# Nanobody variants at the surface of a Bacillales ABM domain

Target, an ABM domain-containing protein from Bacillales: MIIIHAYLVVDPKHREEFLTLSKSIVEGSQAEEGNITYRLFEESDQPNSFVIVERWKDQAAVDFHNQTAHFLNFVGQVPALVLEPVNAEVYEVVDN

Starting nanobody (VHH), numbered sequentially along the chain: EVQLVESGGGLVQAGGSLRLSCVASGINIEFLYLAWYRQPPGNERDWVATIKGNKTKYADSVKGRFTVSRDNAKNTLYLQMNSLEPEDTATYYCWDQSSFIWGQGTLVTVSS

Predicted structure:
Amino acid sequence: MIIIHAYLVVDPKHREEFLTLSKSIVEGSQAEEGNITYRLFEESDQPNSFVIVERWKDQAAVDFHNQTAHFLNFVGQVPALVLEPVNAEVYEVVDN
Amino acid sequence: EVQLVESGGGLVQAGGSLRLSCVASGINIEFLYLAWYRQPPGNERDWVATIKGNKTKYADSVKGRFTVSRDNAKNTLYLQMNSLEPEDTATYYCWDQSSFIWGQGTLVTVSS
């Protein structure tokens, strides 16, 4: 299982554009066979500080996700909406 | 500050070869998930190849013709492109999963 936490600090001027854009990737990602969960959260005391919490069955699921139109649309547009580079933490979880 | 800078694009005749470079700064690329994408004129960006550790994957359209590699000492990602076709004409971008950073792109034009 692959877990991804993608932290985003969104420019307040672009909040509504970011939320509209993120709806597309959330819906598209949840429809992928290899997706376990895909959810956007906002930090309760830090407006516009977001994390996307992702769980994928395996690396092949992540590789497929990174080829999808909803992924490419998001990663192509999001750099213009954030105040700093995205911080994506990737964890491989061994089952037992 | 994380930056990715592509180079090595240009005009080449069909059947020719080019080697693209992506020099990274502000991150160490040794263990990163890195990818090449391309954007043909008037079209959306398409996936080309991925490298993570010593594992590589390729789009069907480039398998056997393109090779992705990494030089950790130079902190540089490479794309060796052989047997180029006019359909390979595009701006080529490198991308880092950990930062979502794109390079500015390098244009490859393949003439018939």

The site combined a helical face of the target, from Gln59 to Pro79, with neighboring strands and a loop carrying Pro85 and Val86. The nanobody's CDR1, CDR2 and framework met the helical face, while CDR3 ran alongside target residues 85 to 88 and placed aromatic side chains against a hydrophobic patch. All structures and outcomes here were computational predictions, and none was measured in a laboratory.

Each variant was made from the current lead, initially the starting nanobody, and compared with it. Edits always refer to the nanobody.

## The CDR3 backbone and the polar helical face

The first edit, S98N, replaced a CDR3 serine whose backbone was hydrogen-bonded to that of target Ala88. The variant ranked far worse. Asn98 kept this bond and added another to the Ala88 backbone, so the contacts did not explain the decline.

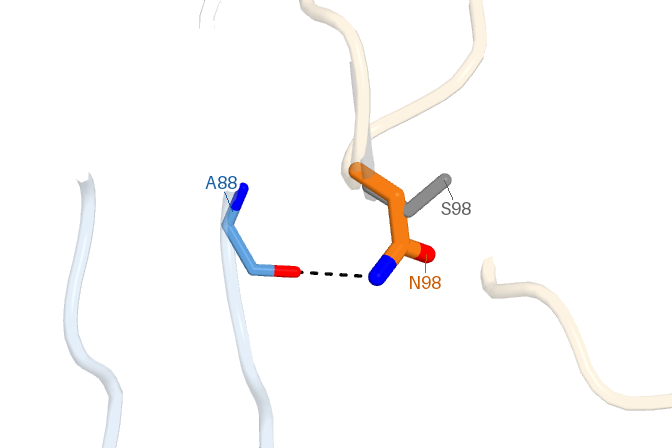
S98N beside target Ala88, with the old side chain in gray, the new one in orange and target residues in blue. In every panel, a dashed line is a polar contact in that particular model; the discussion ignores those that don't recur across predictions.

K57E + S99R altered a lysine that lay against target Asp63 in a salt bridge and a serine that paired with the backbone of target Val86. Predicted binding was weaker. Arg99 preserved the pairing and added a hydrogen bond to target Asn87, but Glu57 put a negative charge beside Asp63. Repulsion was a plausible cause, although the edits were not separated.

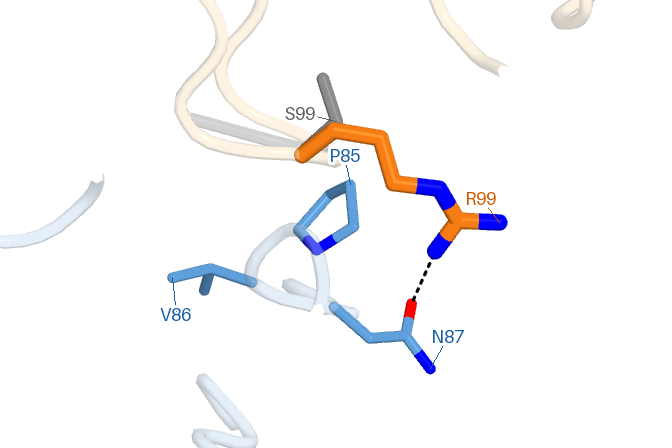
S99R with target Pro85, Val86 and Asn87.

In Y33T + K52S, the CDR1 tyrosine had been hydrogen-bonded to target Asp63 and Asn66 and had rested against the latter, while Lys52 had only grazed target Gln59. The modelled interface deteriorated sharply. Neither smaller residue held a lasting contact. The tyrosine had more interactions to lose and was the likelier source of the decline.

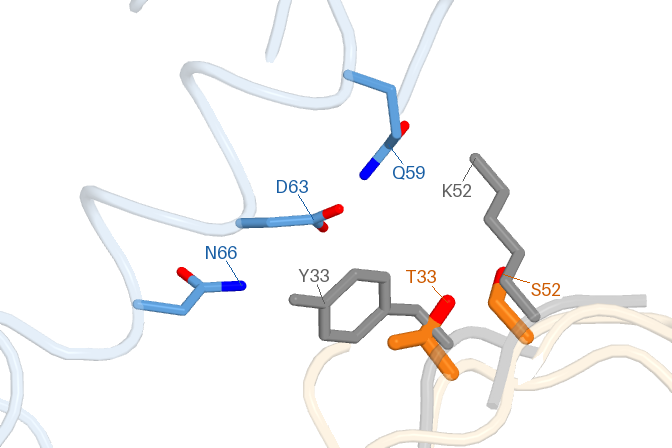
Y33T + K52S near target Gln59, Asp63 and Asn66.

Y33R + S99R changed the same tyrosine along with the serine opposite target Val86. This variant ranked far worse, and its position on the target could not be predicted reliably. Arginine might seem a natural partner for Asp63, but there was no evidence that it could stand in for the tyrosine.

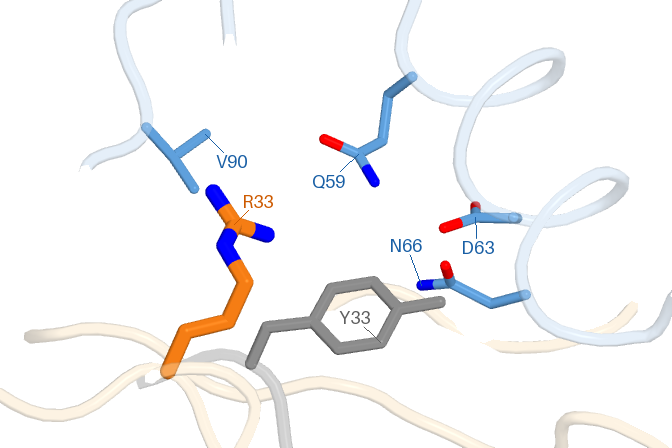
Y33R with target Gln59, Asp63, Asn66 and Val90.

## CDR2 and the hydrophobic patch

T50N + K55S replaced two CDR2 residues that had no consistent contact with the target. The modelled interface improved, and the variant became the current lead. Asn50 brushed target Asp63, Ser55 stayed clear of the target, and the nanobody's Lys57 lost its packing against Asp63 while keeping the salt bridge. These small shifts offered no clear explanation for the gain.

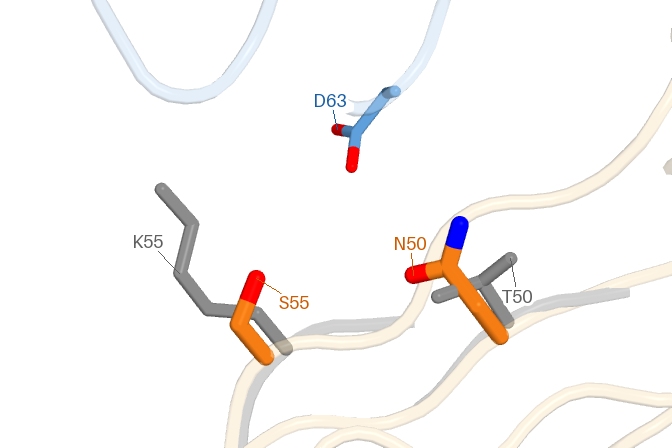
T50N + K55S near target Asp63.

F100W changed the CDR3 phenylalanine that sat against target Phe74, Val75 and Val86. Predicted affinity was higher, and the edit was carried forward. Trp100 retained those partners and also reached target Ala6 and Val78. Its larger indole ring probably filled the nonpolar space between helix and strands more completely.

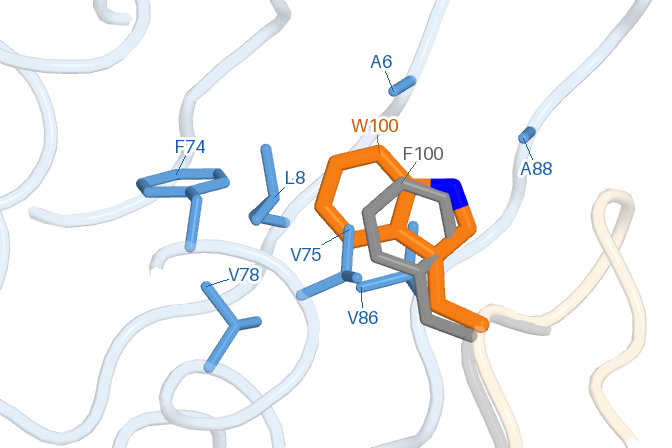
F100W among target Ala6, Leu8, Phe74, Val75, Val78, Val86 and Ala88.

## Position 98 and the partners of target Asp63

S98V returned to the serine paired with the backbone of target Ala88. The variant ranked worse. The pairing survived, but the nanobody's Trp100 lost touch with target Val78, suggesting that the branched side chain had slightly shifted the loop.

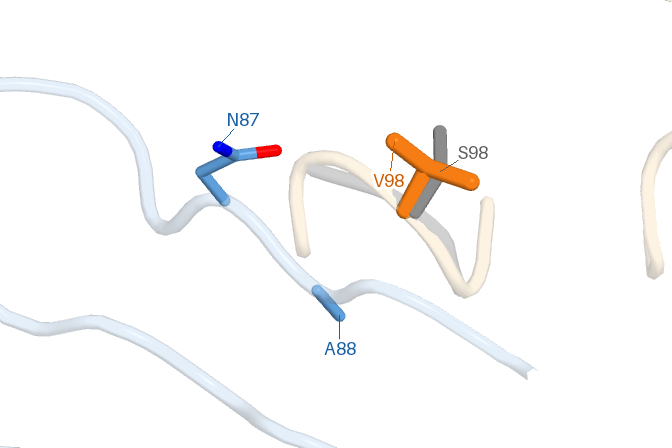
S98V beside target Asn87 and Ala88.

K57Y + S98A combined an edit at that serine with one at the lysine salt-bridged to target Asp63. Predicted binding weakened. Ala98 maintained the backbone bond, whereas the uncharged Tyr57 only skimmed Asp63. Loss of the salt bridge would fit the earlier K57E result, but the alanine could also have contributed.

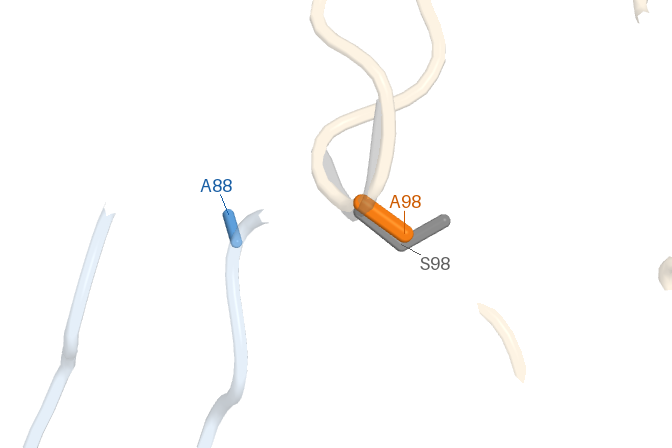
S98A beside target Ala88.

Y33H changed only the tyrosine hydrogen-bonded to target Asp63 and Asn66. Predicted affinity was much lower. His33 formed no stable contact with the target. Although histidine is also aromatic and polar, it is shorter and probably could not reach the partners of the tyrosine hydroxyl.

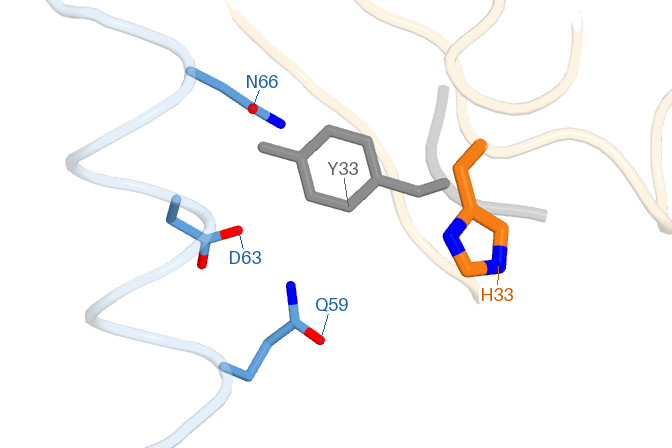
Y33H near target Gln59, Asp63 and Asn66.

Y33R + W95I replaced that tyrosine and a CDR3 tryptophan lying against target Phe71 and Val75. The variant ranked far worse, and no dependable binding arrangement emerged. Aromatic residues had been removed from both the polar and nonpolar parts of the interface, so the cost of W95I itself remained unknown.

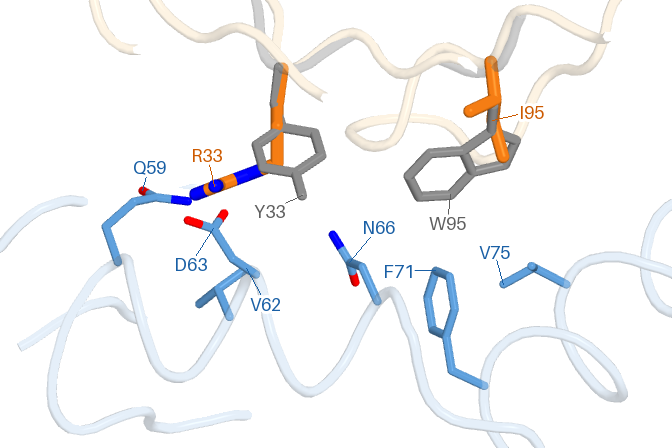
Y33R + W95I laid onto the earlier design's pose, with target Gln59, Val62, Asp63, Asn66, Phe71 and Val75.

Y33I + N50Y exchanged the tyrosine bonded to target Asp63 and Asn66 for isoleucine and introduced a tyrosine where Asn50 had lightly touched Asp63. The modelled interface deteriorated markedly. Tyr50 leaned on Asp63, but Ile33 made no persistent contact. A nearby tyrosine apparently could not make up for the missing hydrogen bonds.

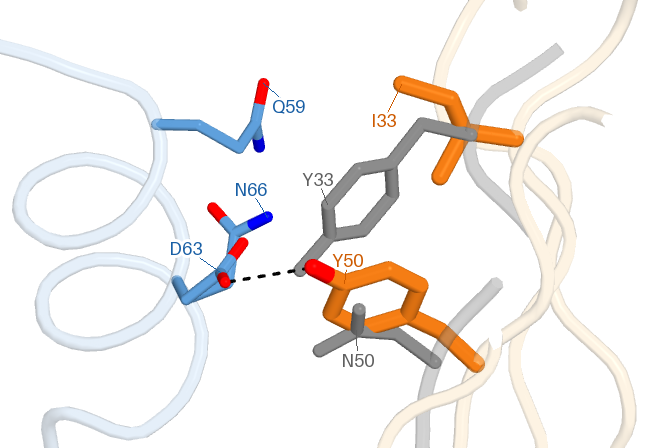
Y33I + N50Y near target Gln59, Asp63 and Asn66.

Y33A cut the same hydrogen-bonding side chain back to a methyl group. Predicted binding was weaker, though the decline was smaller than with histidine. Ala33 did not engage the target, again pointing to the value of the tyrosine's bonds. The contacts did not show why alanine cost less.

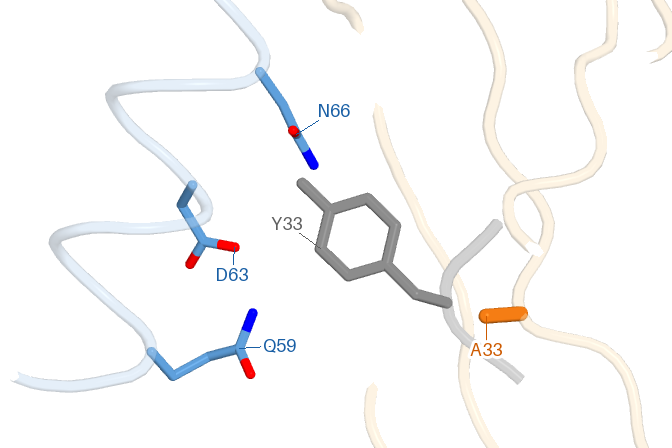
Y33A near target Gln59, Asp63 and Asn66.

## The CDR3 serines and the CDR2 edge

S98E + S99V replaced both serines that paired with the target backbone, at Ala88 and Val86 respectively. The variant ranked worse. Both pairings persisted, while the nanobody's Trp100 gained contact with target Ala88 and lost it with Val78. As with S98V, the neighboring tryptophan may have been nudged into a less favorable position.

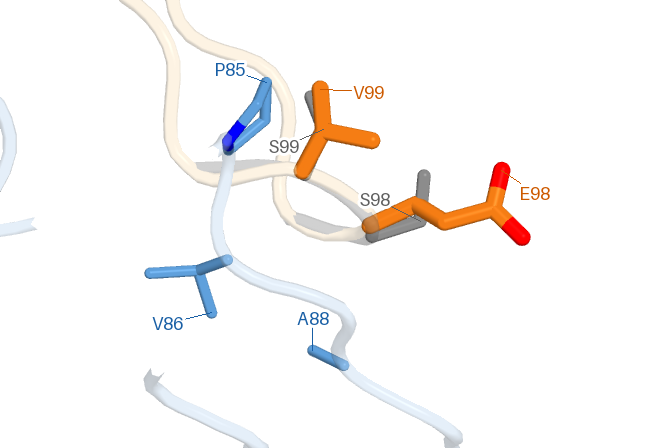
S98E + S99V with target Pro85, Val86 and Ala88.

N50L + S99P altered the asparagine at the edge of target Asp63 and the serine bonded to the backbone of target Val86. Predicted affinity fell steeply. Leu50 settled against Asp63 and Pro99 against target Pro85, but the backbone bonds to Val86 and Ala88 both disappeared, as did the contact between Trp100 and target Ala6. Proline lacks an amide hydrogen and restricts the backbone, which made it the likely cause.

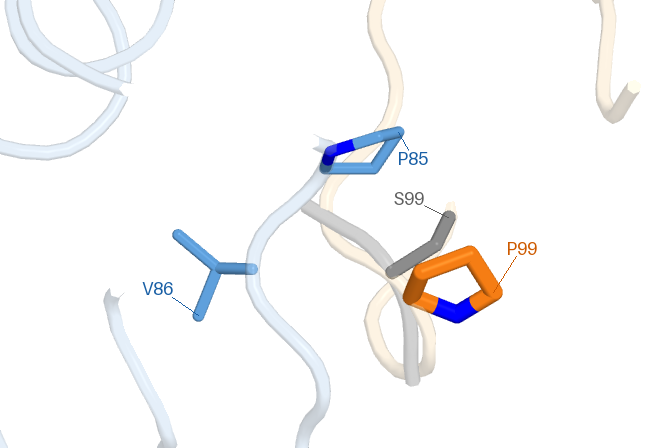
S99P beside target Pro85 and Val86.

N50L + K52R changed the same asparagine near target Asp63 together with Lys52, which in the current lead was hydrogen-bonded to target Gln59. Predicted binding was stronger, and this variant became the current lead. Leu50 lay against Asp63, Arg52 packed along Gln59 in place of the hydrogen bond, and Lys57 regained its packing on Asp63. A closer fit over the helix may have helped, though neither edit could be credited alone. The tolerance of Leu50 here further implicated proline in the preceding variant.

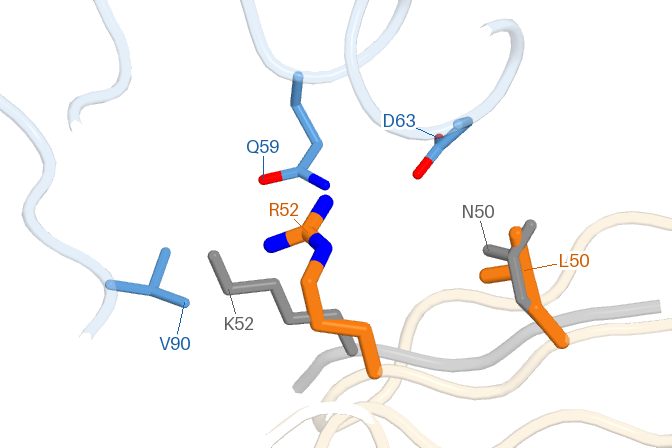
N50L + K52R with target Gln59, Asp63 and Val90.

## Position 100 and its surroundings

Y33V + W100M replaced the tyrosine bonded to target Asp63 and Asn66 and the tryptophan nestled among target Ala6, Phe74, Val75, Val78 and Val86. The variant ranked far worse and could not be placed on the target with confidence. Changing both residues probably left too little to fix the nanobody's orientation.

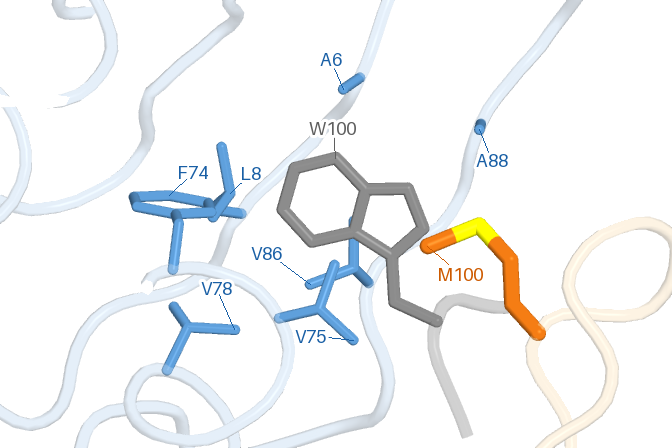
W100M with target Ala6, Leu8, Phe74, Val75, Val78, Val86 and Ala88.

R52Y + S99W put aromatic residues in place of the arginine against target Gln59 and the serine paired with target Val86. The modelled interface deteriorated substantially. Both contacts were retained, and the nanobody's Gln97 gained a hydrogen bond to target Asn66, but Trp100 no longer reached target Val78. Added bulk at position 99 may have disturbed the loop, although this modest change in contacts did not account well for so large a decline.

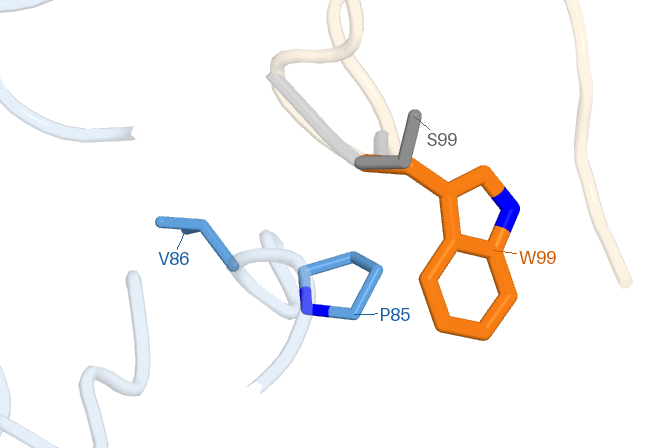
S99W beside target Pro85 and Val86.

W100F restored the original phenylalanine in place of the tryptophan that spanned the hydrophobic patch from target Ala6 to Val78. Predicted affinity was far lower. Phe100 touched only target Val86, and a contact gained between the nanobody's Trp95 and target Val75 did not compensate. The smaller ring covered even less than it had in the starting design, supporting the inference that the indole fitted this patch better.

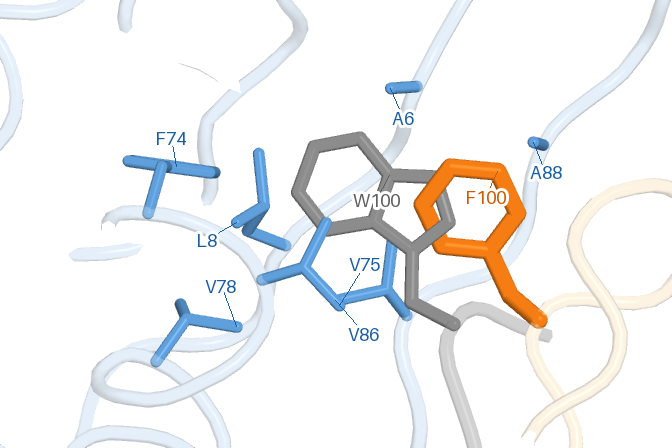
W100F among target Ala6, Leu8, Phe74, Val75, Val78, Val86 and Ala88.

W100M, this time alone, replaced the same broadly packed tryptophan with a flexible nonpolar chain. Predicted binding was much weaker. Met100 likewise reached only target Val86. Hydrophobicity alone seemed insufficient, and the patch appeared to favor a large, flat ring system.

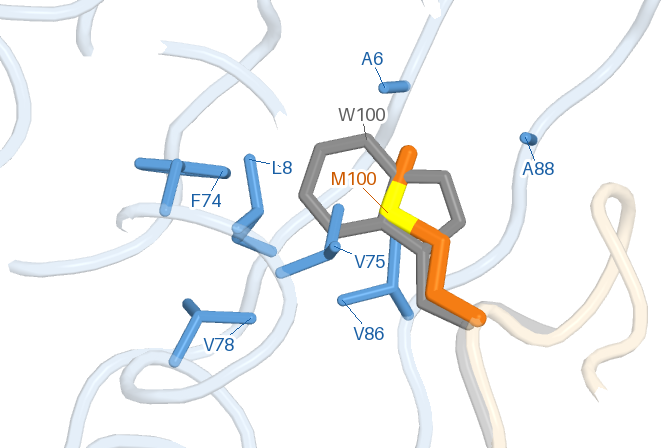
W100M among target Ala6, Leu8, Phe74, Val75, Val78, Val86 and Ala88.

## The resulting interface

The best design overall came from the N50L + K52R variant and differed from the start by T50L + K52R + K55S + F100W. It ranked far better than the starting nanobody, and its interface was predicted with confidence.

Final nanobody: EVQLVESGGGLVQAGGSLRLSCVASGINIEFLYLAWYRQPPGNERDWVALIRGNSTKYADSVKGRFTVSRDNAKNTLYLQMNSLEPEDTATYYCWDQSSWIWGQGTLVTVSS

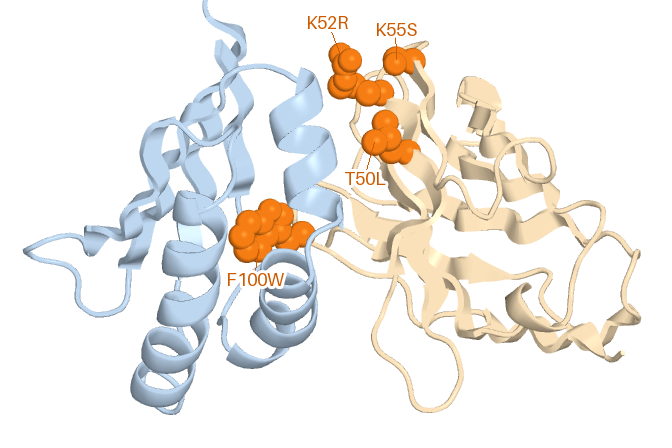
The final complex, with the target in pale blue, the nanobody in pale orange and side chains that differ from the start as orange spheres.

The predictions favored tryptophan at nanobody position 100, covering target Ala6, Phe74, Val75, Val78 and Val86, and tyrosine at position 33, hydrogen-bonding to target Asp63 and Asn66. Edits made alone supported both preferences, and every variant that removed Trp100 or Tyr33 ranked worse.

On the polar helical face, the favored arrangement kept a positive charge at position 57 opposite target Asp63, with Leu50 and Arg52 lying against Asp63 and Gln59. This evidence came from paired edits and was less specific. In CDR3, serines at positions 98 and 99 were preferred for backbone pairing with target Ala88 and Val86, and keeping those bonds with other side chains was not enough.

The remaining contacts came from nanobody Tyr37 with target Asn66 and Leu72, Trp47 with Gln67, Trp95 with Phe71, Ile101 with Pro85, and Trp102 with Val75 and Gly76. None of these positions was tested alone. Overall, the predictions favored preserving this largely aromatic surface while avoiding smaller residues at position 100, any of the tested replacements for Tyr33, a negative charge at 57, and proline or added bulk in the serine pair.